Designing a small binder for Brachionus ferritin

A phenylalanine in a long loop is the most distinctive residue of this site on ferritin, an iron-storage protein, here from Brachionus. Beside the loop run helices bearing charged, polar and aromatic side chains.

Target sequence: MASMNQSAEELLGQLVNHLMSLEHKCKSMASYFRNNYQEKYGIADFYAWCAQDLDKCVEHVTDYMKKSGTQVQLKEIERPFTEIYGEPIESLEYILKEDKCLSHLMHDIHEWANAKGDTGLKDFMHNEMIGPMSAWNEQIAEMIEKLHKANATQNLNELDKTFKSEISLIKQLREKKLI

The starting minibinder has 72 residues: MRRSVEELIRAFRRTGSYAEALRIIIQGADKERLSREELRRVYEEMKSGPFYEVFYEDFEEEFERAEEILSE

Backbone model:
Amino acid sequence: MASMNQSAEELLGQLVNHLMSLEHKCKSMASYFRNNYQEKYGIADFYAWCAQDLDKCVEHVTDYMKKSGTQVQLKEIERPFTEIYGEPIESLEYILKEDKCLSHLMHDIHEWANAKGDTGLKDFMHNEMIGPMSAWNEQIAEMIEKLHKANATQNLNELDKTFKSEISLIKQLREKKLI
Amino acid sequence: MRRSVEELIRAFRRTGSYAEALRIIIQGADKERLSREELRRVYEEMKSGPFYEVFYEDFEEEFERAEEILSE
């Protein structure tokens, strides 16, 4: 939980840093899976797309910071600690864990804003960040569940088909702003 | 390229990513040549963070695995 002594600059900066770090990680994942799976499952292209989407999220937060008078100080982003991401389903489970970390940070910022009476930041976090993130997390979790079921059939064609259809669905939902 | 533990702790402080910190501990003992003592420093930083108890509950298997590694 954020301290009452922290500032909006510190909290939003941490959010931007996490989003940028995750964007860099998605680029790394895209390269890893391209090298190890080529076009299988569509997973390499998916992570490249995720990096582009995260870049938009960073811009969305930094645009808010500029409009609200919050100082934007971008830190140098470290490359990922390891560049070995395991199997495709395992990598999606890891991404969901990162997304849950983001969700907790977003909720903490929202609680801080509410305690400070910062209605603008409270509403921004609730409507523009927390809601879409929650919907995204639910969709990724459902995707992972379906992929585990397909994997359990031990039918590689079924697994590939399920990957590609679920990736297509989540991209469409995101692009139409339904999540 | 080798990473210092100070760089990893700084990255954790900047992002708040418990998922990455847990991955560092679980996967990093052999692959990044970090000592158990260095990995304990990362874990102590996680314990001082505001979300430690919440994420322990959410990622219980990963935390238990990390604690097992650090106790070896």
């Amino acid at each position: 939980m954020a301290s009452m002594n922290q500032s909006a600059e510190e909290l939003l900066g941490q959010l931007v840093n996490h989003l940028m770090s995750l964007e860099h990680k998605c680029k790394s994942m895209a390269s890893y899976f391209r090298n190890n799976y080529q076009e299988k499952y569509g997973i390499a292209d998916f992570y490249a797309w995720c990096a582009q989407d995260l870049d938009k999220c960073v811009e969305h937060v930094t645009d808010y910071m500029k409009k609200s008078g919050t100082q934007v100080q971008l830190k140098e982003i470290e490359r990922p600690f390891t560049e070995i991401y395991g199997e495709p389903i395992e990598s999606l489970e890891y991404i969901l864990k990162e997304d849950k970390c983001l969700s907790h940070l977003m909720h903490d910022i929202h609680e801080w804003a509410n305690a400070k009476g910062d209605t603008g930041l409270k509403d921004f976090m609730h409507n523009e960040m927390i809601g879409p993130m929650s919907a995204w997390n639910e969709q990724i979790a459902e995707m992972i569940e379906k992929l585990h079921k397909a994997n359990a059939t031990q039918n590689l064609n079924e697994l590939d088909k399920t990957f590609k259809s679920e990736i297509s669905l989540i991209k469409q939902l995101r692009e139409k702003k339904l999540i | 390229m080798r990473r210092s533990v100070e760089e990893l702790i700084r990255a954790f402080r900047r992002t708040g990513s418990y998922a990455e910190a847990l991955r560092i501990i679980i996967q990093g003992a052999d692959k990044e040549r970090l000592s158990r003592e260095e990995l304990r420093r990362v874990y102590e930083e996680m314990k001082s963070g505001p979300f430690y108890e919440v994420f322990y509950e959410d990622f219980e298997e990963e935390f238990e695995r990390a604690e097992e590694i650090l106790s070896e």

The structures and binding effects described here, however plausible, are computed rather than measured. Each trial changes the binder's running best, at first the starting design.

Trial 1. How does T15G/F55S compare with the running best?

Prediction: It probably underperforms. The changes remove a side chain from binder helix 1 and an aromatic ring from helix 4. Neither design can be placed reliably on the target, so contacts cannot explain the result.

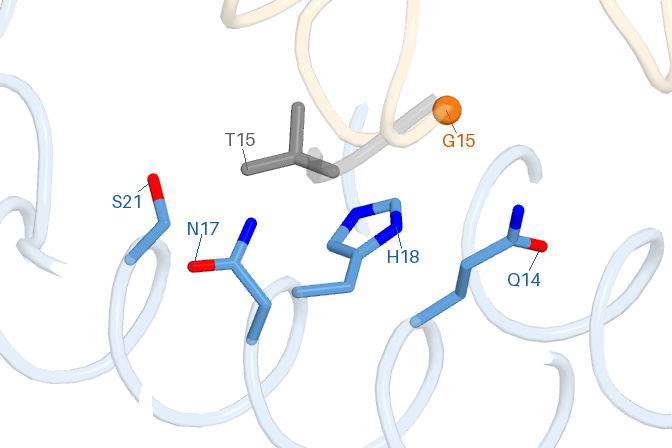
T15G is shown with target Q14, N17, H18 and S21, with old side chains gray, new ones orange and target residues blue in all close-ups. Throughout, dashed lines are the polar contacts of just the one model drawn; the text counts only contacts that most of the models share.

Trial 2. Is L34T a gain or a loss for binding?

Prediction: Seemingly a loss. A binder loop leucine becomes smaller and more polar, but the binding arrangement remains uncertain and offers no explanation. The starting design stays.

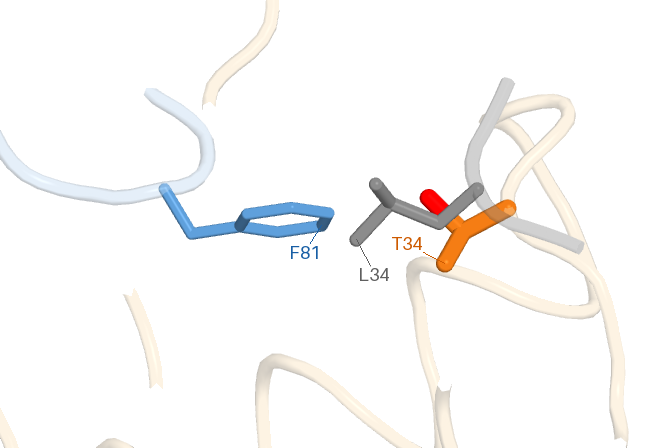
L34T is shown with target F81.

Trial 3. Does the E32L variant lose affinity for the target?

Prediction: No, it is expected to gain affinity. The binder now takes a well-defined position, with L32 in helix 2 resting against target T82. A nonpolar side chain may suit this part of the target loop better than a charged one. E32L is carried forward.

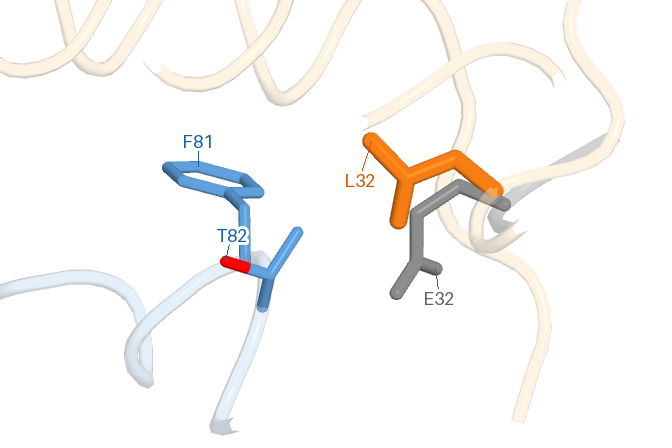
E32L is shown with target F81 and T82.

Trial 4. Could R14Q/F51K cost the binder some of its grip?

Prediction: No, the modelled grip tightens. In helix 1, binder Q14 keeps the arginine's hydrogen bond to the target E76 backbone but drops its contacts with target N17 and K75. Binder loop residue F51 lies against target M1, H104, L105 and D108, whereas K51 keeps only D108 and forms a salt bridge with it. That charge pairing may help, though neither change is tested alone. Both are kept.

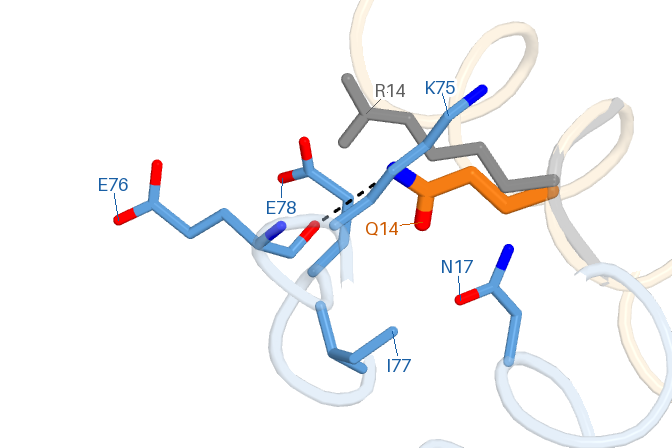
R14Q is shown with target N17, K75, E76 and E78.

Trial 5. How does E62D fare against the running best?

Prediction: It probably outperforms it. The shorter acid in binder helix 5 retains the salt bridge to target K97 without lying against that lysine. Elsewhere, binder E20 meets target F81 and no longer sits near the like charge of target E98, so the benefit may be indirect. E62D is kept.

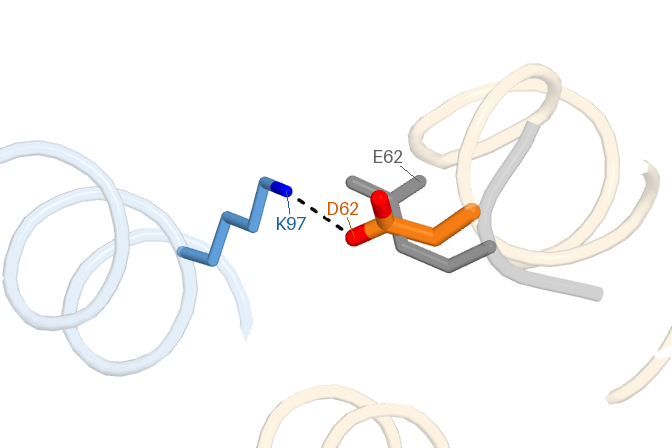
E62D is shown with target K97.

Trial 6. Would you call Q27V/F55Y a gain or a loss?

Prediction: Seemingly a gain. In binder helix 2, Q27 only grazes target I84, while V27 settles against it. Binder Y55 preserves the ring's contacts with target C101 and H104 and adds a hydrogen bond to the C101 backbone. Either the nonpolar fit or the new hydroxyl could be responsible, and both changes go forward.

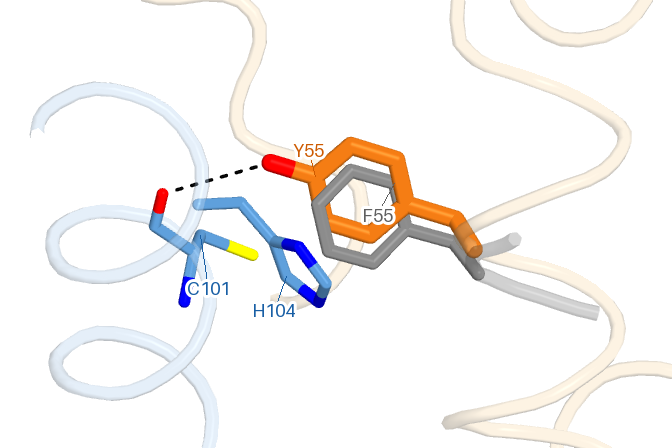
F55Y is shown with target C101 and H104.

Trial 7. Does R3A/K31P lose affinity?

Prediction: Yes, computed affinity is lost, and the pair is dropped. Binder loop residue R3 touches target R79 and F81, hydrogen-bonds to the P80 backbone and pairs with E83; alanine keeps only F81. Binder K31 rests on target E83, while P31 merely brushes target I84. Proline may also disturb helix 2, but the effects cannot be separated.

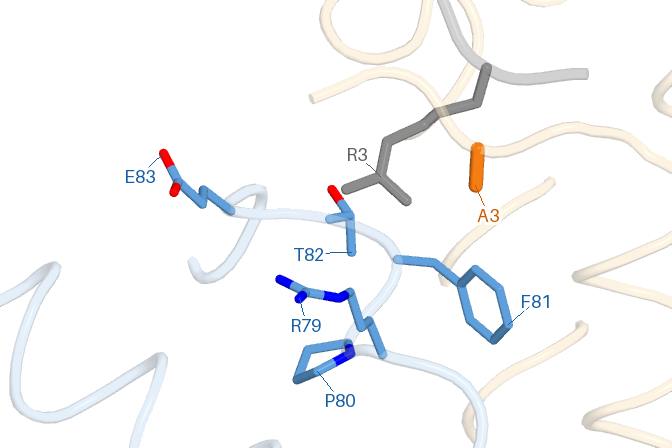
R3A is shown with target R79, P80, F81 and E83.

Trial 8. Could D58Q loosen the binder's grip?

Prediction: No, the modelled grip stays about as before. In binder helix 4, the aspartate's hydrogen bond to target H104 gives way to simple contact by glutamine, apparently an even trade. The running best retains D58.

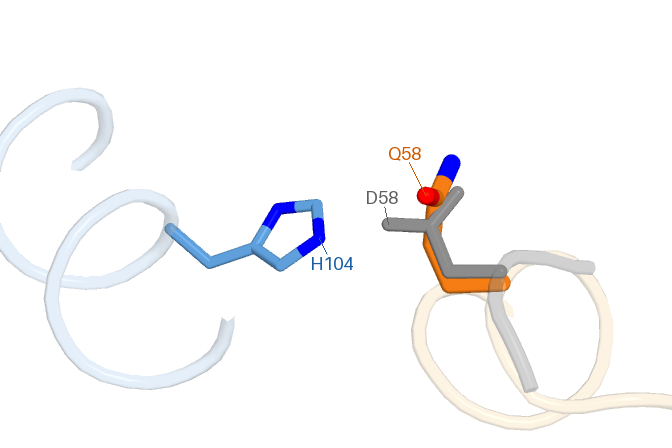
D58Q is shown with target H104.

Trial 9. How does A21P affect this binder?

Prediction: It probably outperforms the running best. Neither residue contacts the target steadily. Proline may set the start of helix 2 and shift its neighbours: binder S17 now meets target H18, and binder E20 lies against target K25. Binder R3 gains a hydrogen bond to the target F81 backbone, although salt bridges to target E83 and R79 disappear. A21P is kept.

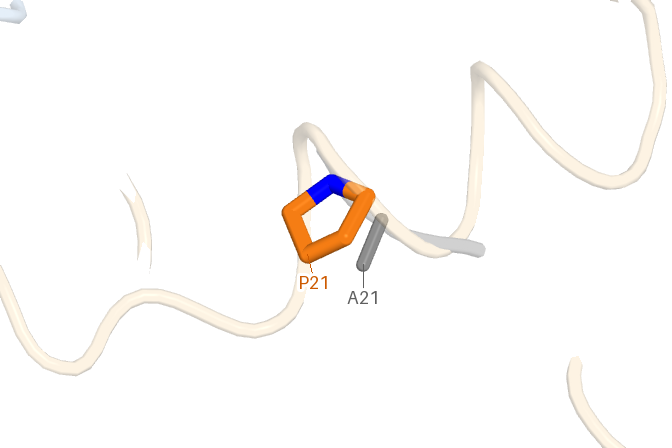
A21P is shown, with no target residue close enough to draw.

Trial 10. Is S17H a gain or a loss, in your view?

Prediction: Seemingly a loss. Both residues in this binder loop touch target H18, but histidine hydrogen-bonds to H18 whereas serine bonds to target E98. A small hydroxyl paired with that carboxylate may be the better fit. S17 stays.

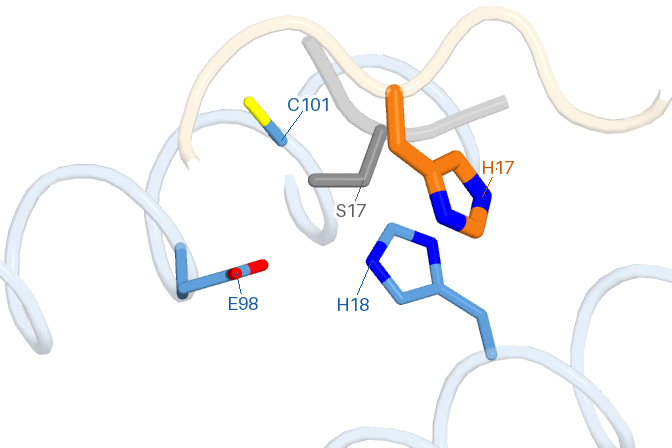
S17H is shown with target H18, E98 and C101.

Trial 11. Does the T15Y variant give up affinity?

Prediction: Yes, predicted affinity falls. Binder T15 rests on target H18; tyrosine also reaches target N17 and S21, hydrogen-bonding to the latter. However, binder Q14 loses its hydrogen bonds to target N17 and E78, suggesting that the ring displaces a useful neighbour. T15 stays.

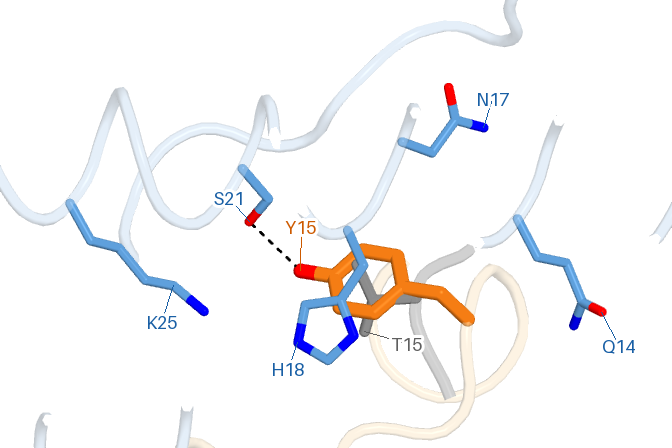
T15Y is shown with target N17, H18 and S21.

Trial 12. Could L34I weaken the hold on the target?

Prediction: No, the computed hold is about the same. Both isomers lie against target F81. Together with the less interpretable L34T result, this suggests that nonpolar bulk matters more here than branching. L34 stays.

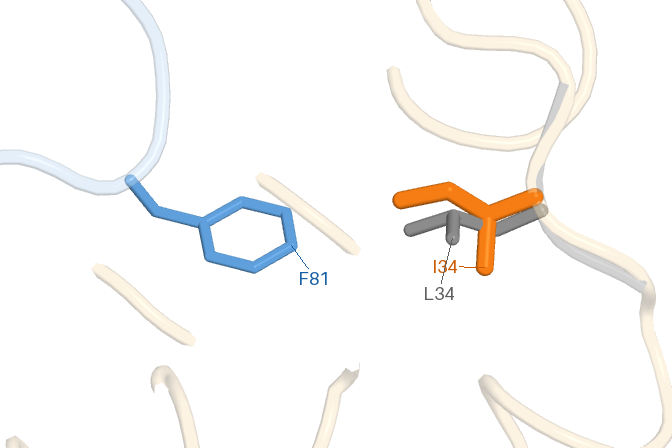
L34I is shown with target F81.

Trial 13. How does R23A measure up to the running best?

Prediction: It probably underperforms. From helix 2, binder R23 lies against target Y94 and hydrogen-bonds to the target I84 backbone. Alanine touches both but lacks that bond, and binder R3 and E20 lose their bonds to the target F81 backbone. New contacts elsewhere apparently fail to compensate, and R23 stays.

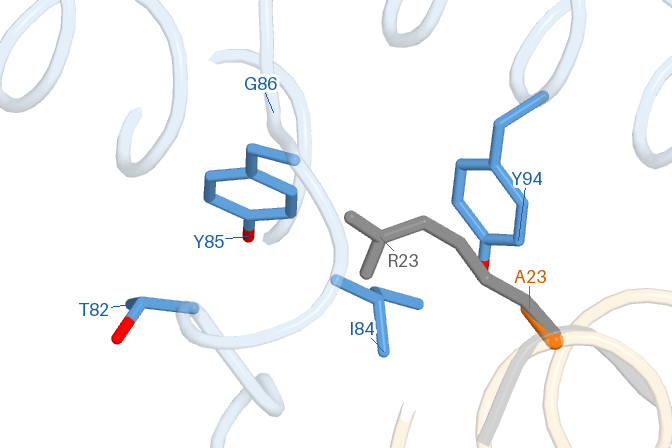
R23A is shown with target I84, Y85 and Y94.

Trial 14. Would Q14G/G16S be a gain or a loss?

Prediction: Seemingly a large loss, and the pair is dropped. Binder G14 keeps the main-chain hydrogen bond to target N17 but loses glutamine's bonds to the backbone of target E76 and E78. Binder G16 skims target Q14, whereas S16 makes no lasting contact. The missing bonds are a plausible cause, but glycine may also loosen helix 1, or serine strain the following loop.

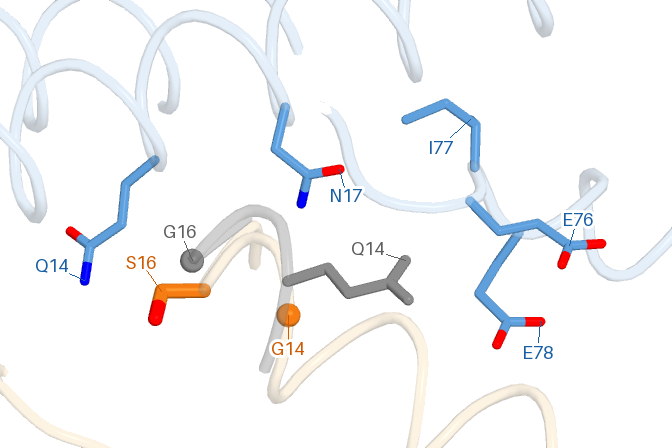
Q14G/G16S is shown with target Q14, N17, E76 and E78.

Trial 15. Does D58L lose affinity for the target?

Prediction: No, expected affinity is roughly preserved. Like glutamine, leucine leans on target H104 in place of the aspartate's hydrogen bond, so that bond appears replaceable. The running best is unchanged.

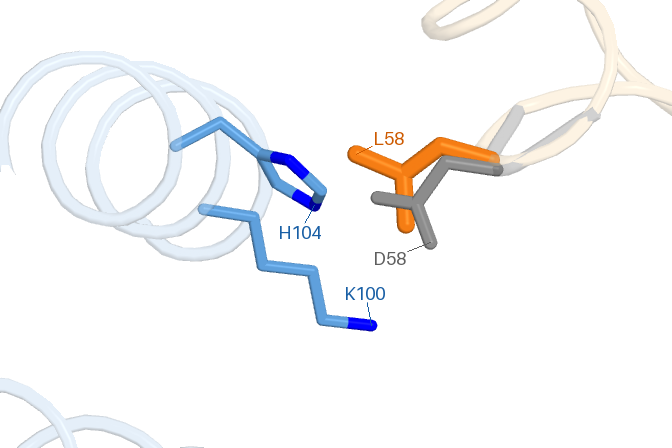
D58L is shown with target K100 and H104.

Trial 16. Could I24F cost the binder some grip?

Prediction: Yes, the modelled grip loosens. In helix 2, binder I24 fits against target F81 and T82, while phenylalanine touches only F81. Binder R3, Q14 and E20 lose hydrogen bonds to the target loop's backbone, though other contacts form. The ring may be too bulky for this spot, and I24 stays.

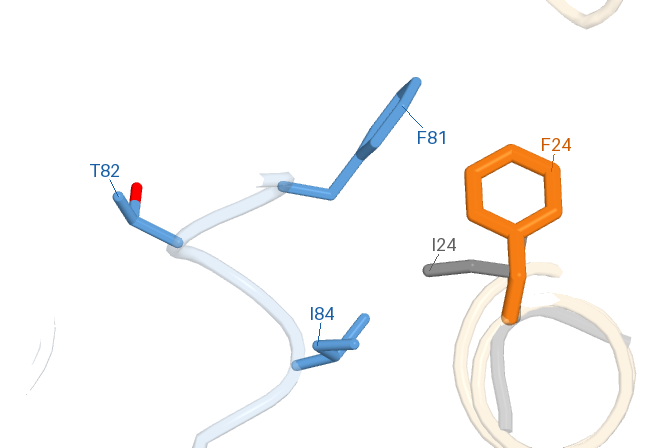
I24F is shown with target F81, T82 and I84.

The best design overall comes from trial 9 and carries R14Q/A21P/Q27V/E32L/F51K/F55Y/E62D. It is predicted to bind far better than the start, with a confidently modelled interface.

Final sequence: MRRSVEELIRAFRQTGSYAEPLRIIIVGADKLRLSREELRRVYEEMKSGPKYEVYYEDFEEDFERAEEILSE

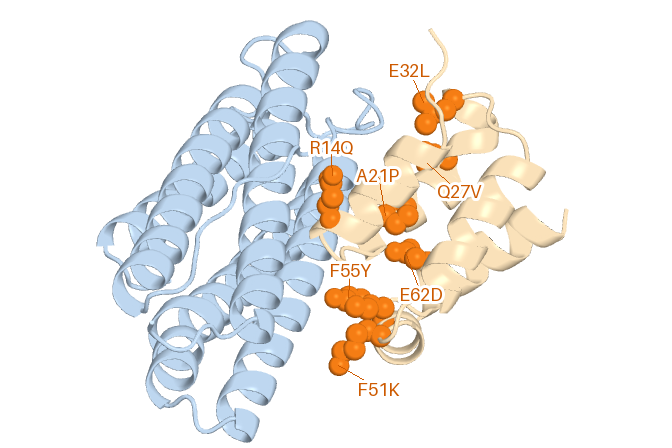
The whole final complex is shown with the target pale blue, the binder pale orange and side chains that differ from the start as orange spheres.

The predictions favor a binder that surrounds target F81 and T82 with aliphatic side chains, here L8, I24, L32 and L34. They also favor long polar side chains that hydrogen-bond to the same loop's backbone, as binder R3, Q14, E20 and R23 do. Proline at binder position 21 seems to help indirectly.

Along the target helices, the predictions favor small binder residues, T15 and S17, beside target H18, and a short acid at binder position 62 facing target K97. Binder Y55 against target C101 and H104, and binder K51 opposite target D108, belong to the favored design, though each arrives with another change. Binder position 58 accepts acidic, neutral polar or nonpolar side chains.

The predictions argue against bulky rings at binder positions 15, 17 and 24, alanine at 23 and threonine at 34. From paired changes only, they also discourage trimming binder positions 3, 14 and 55.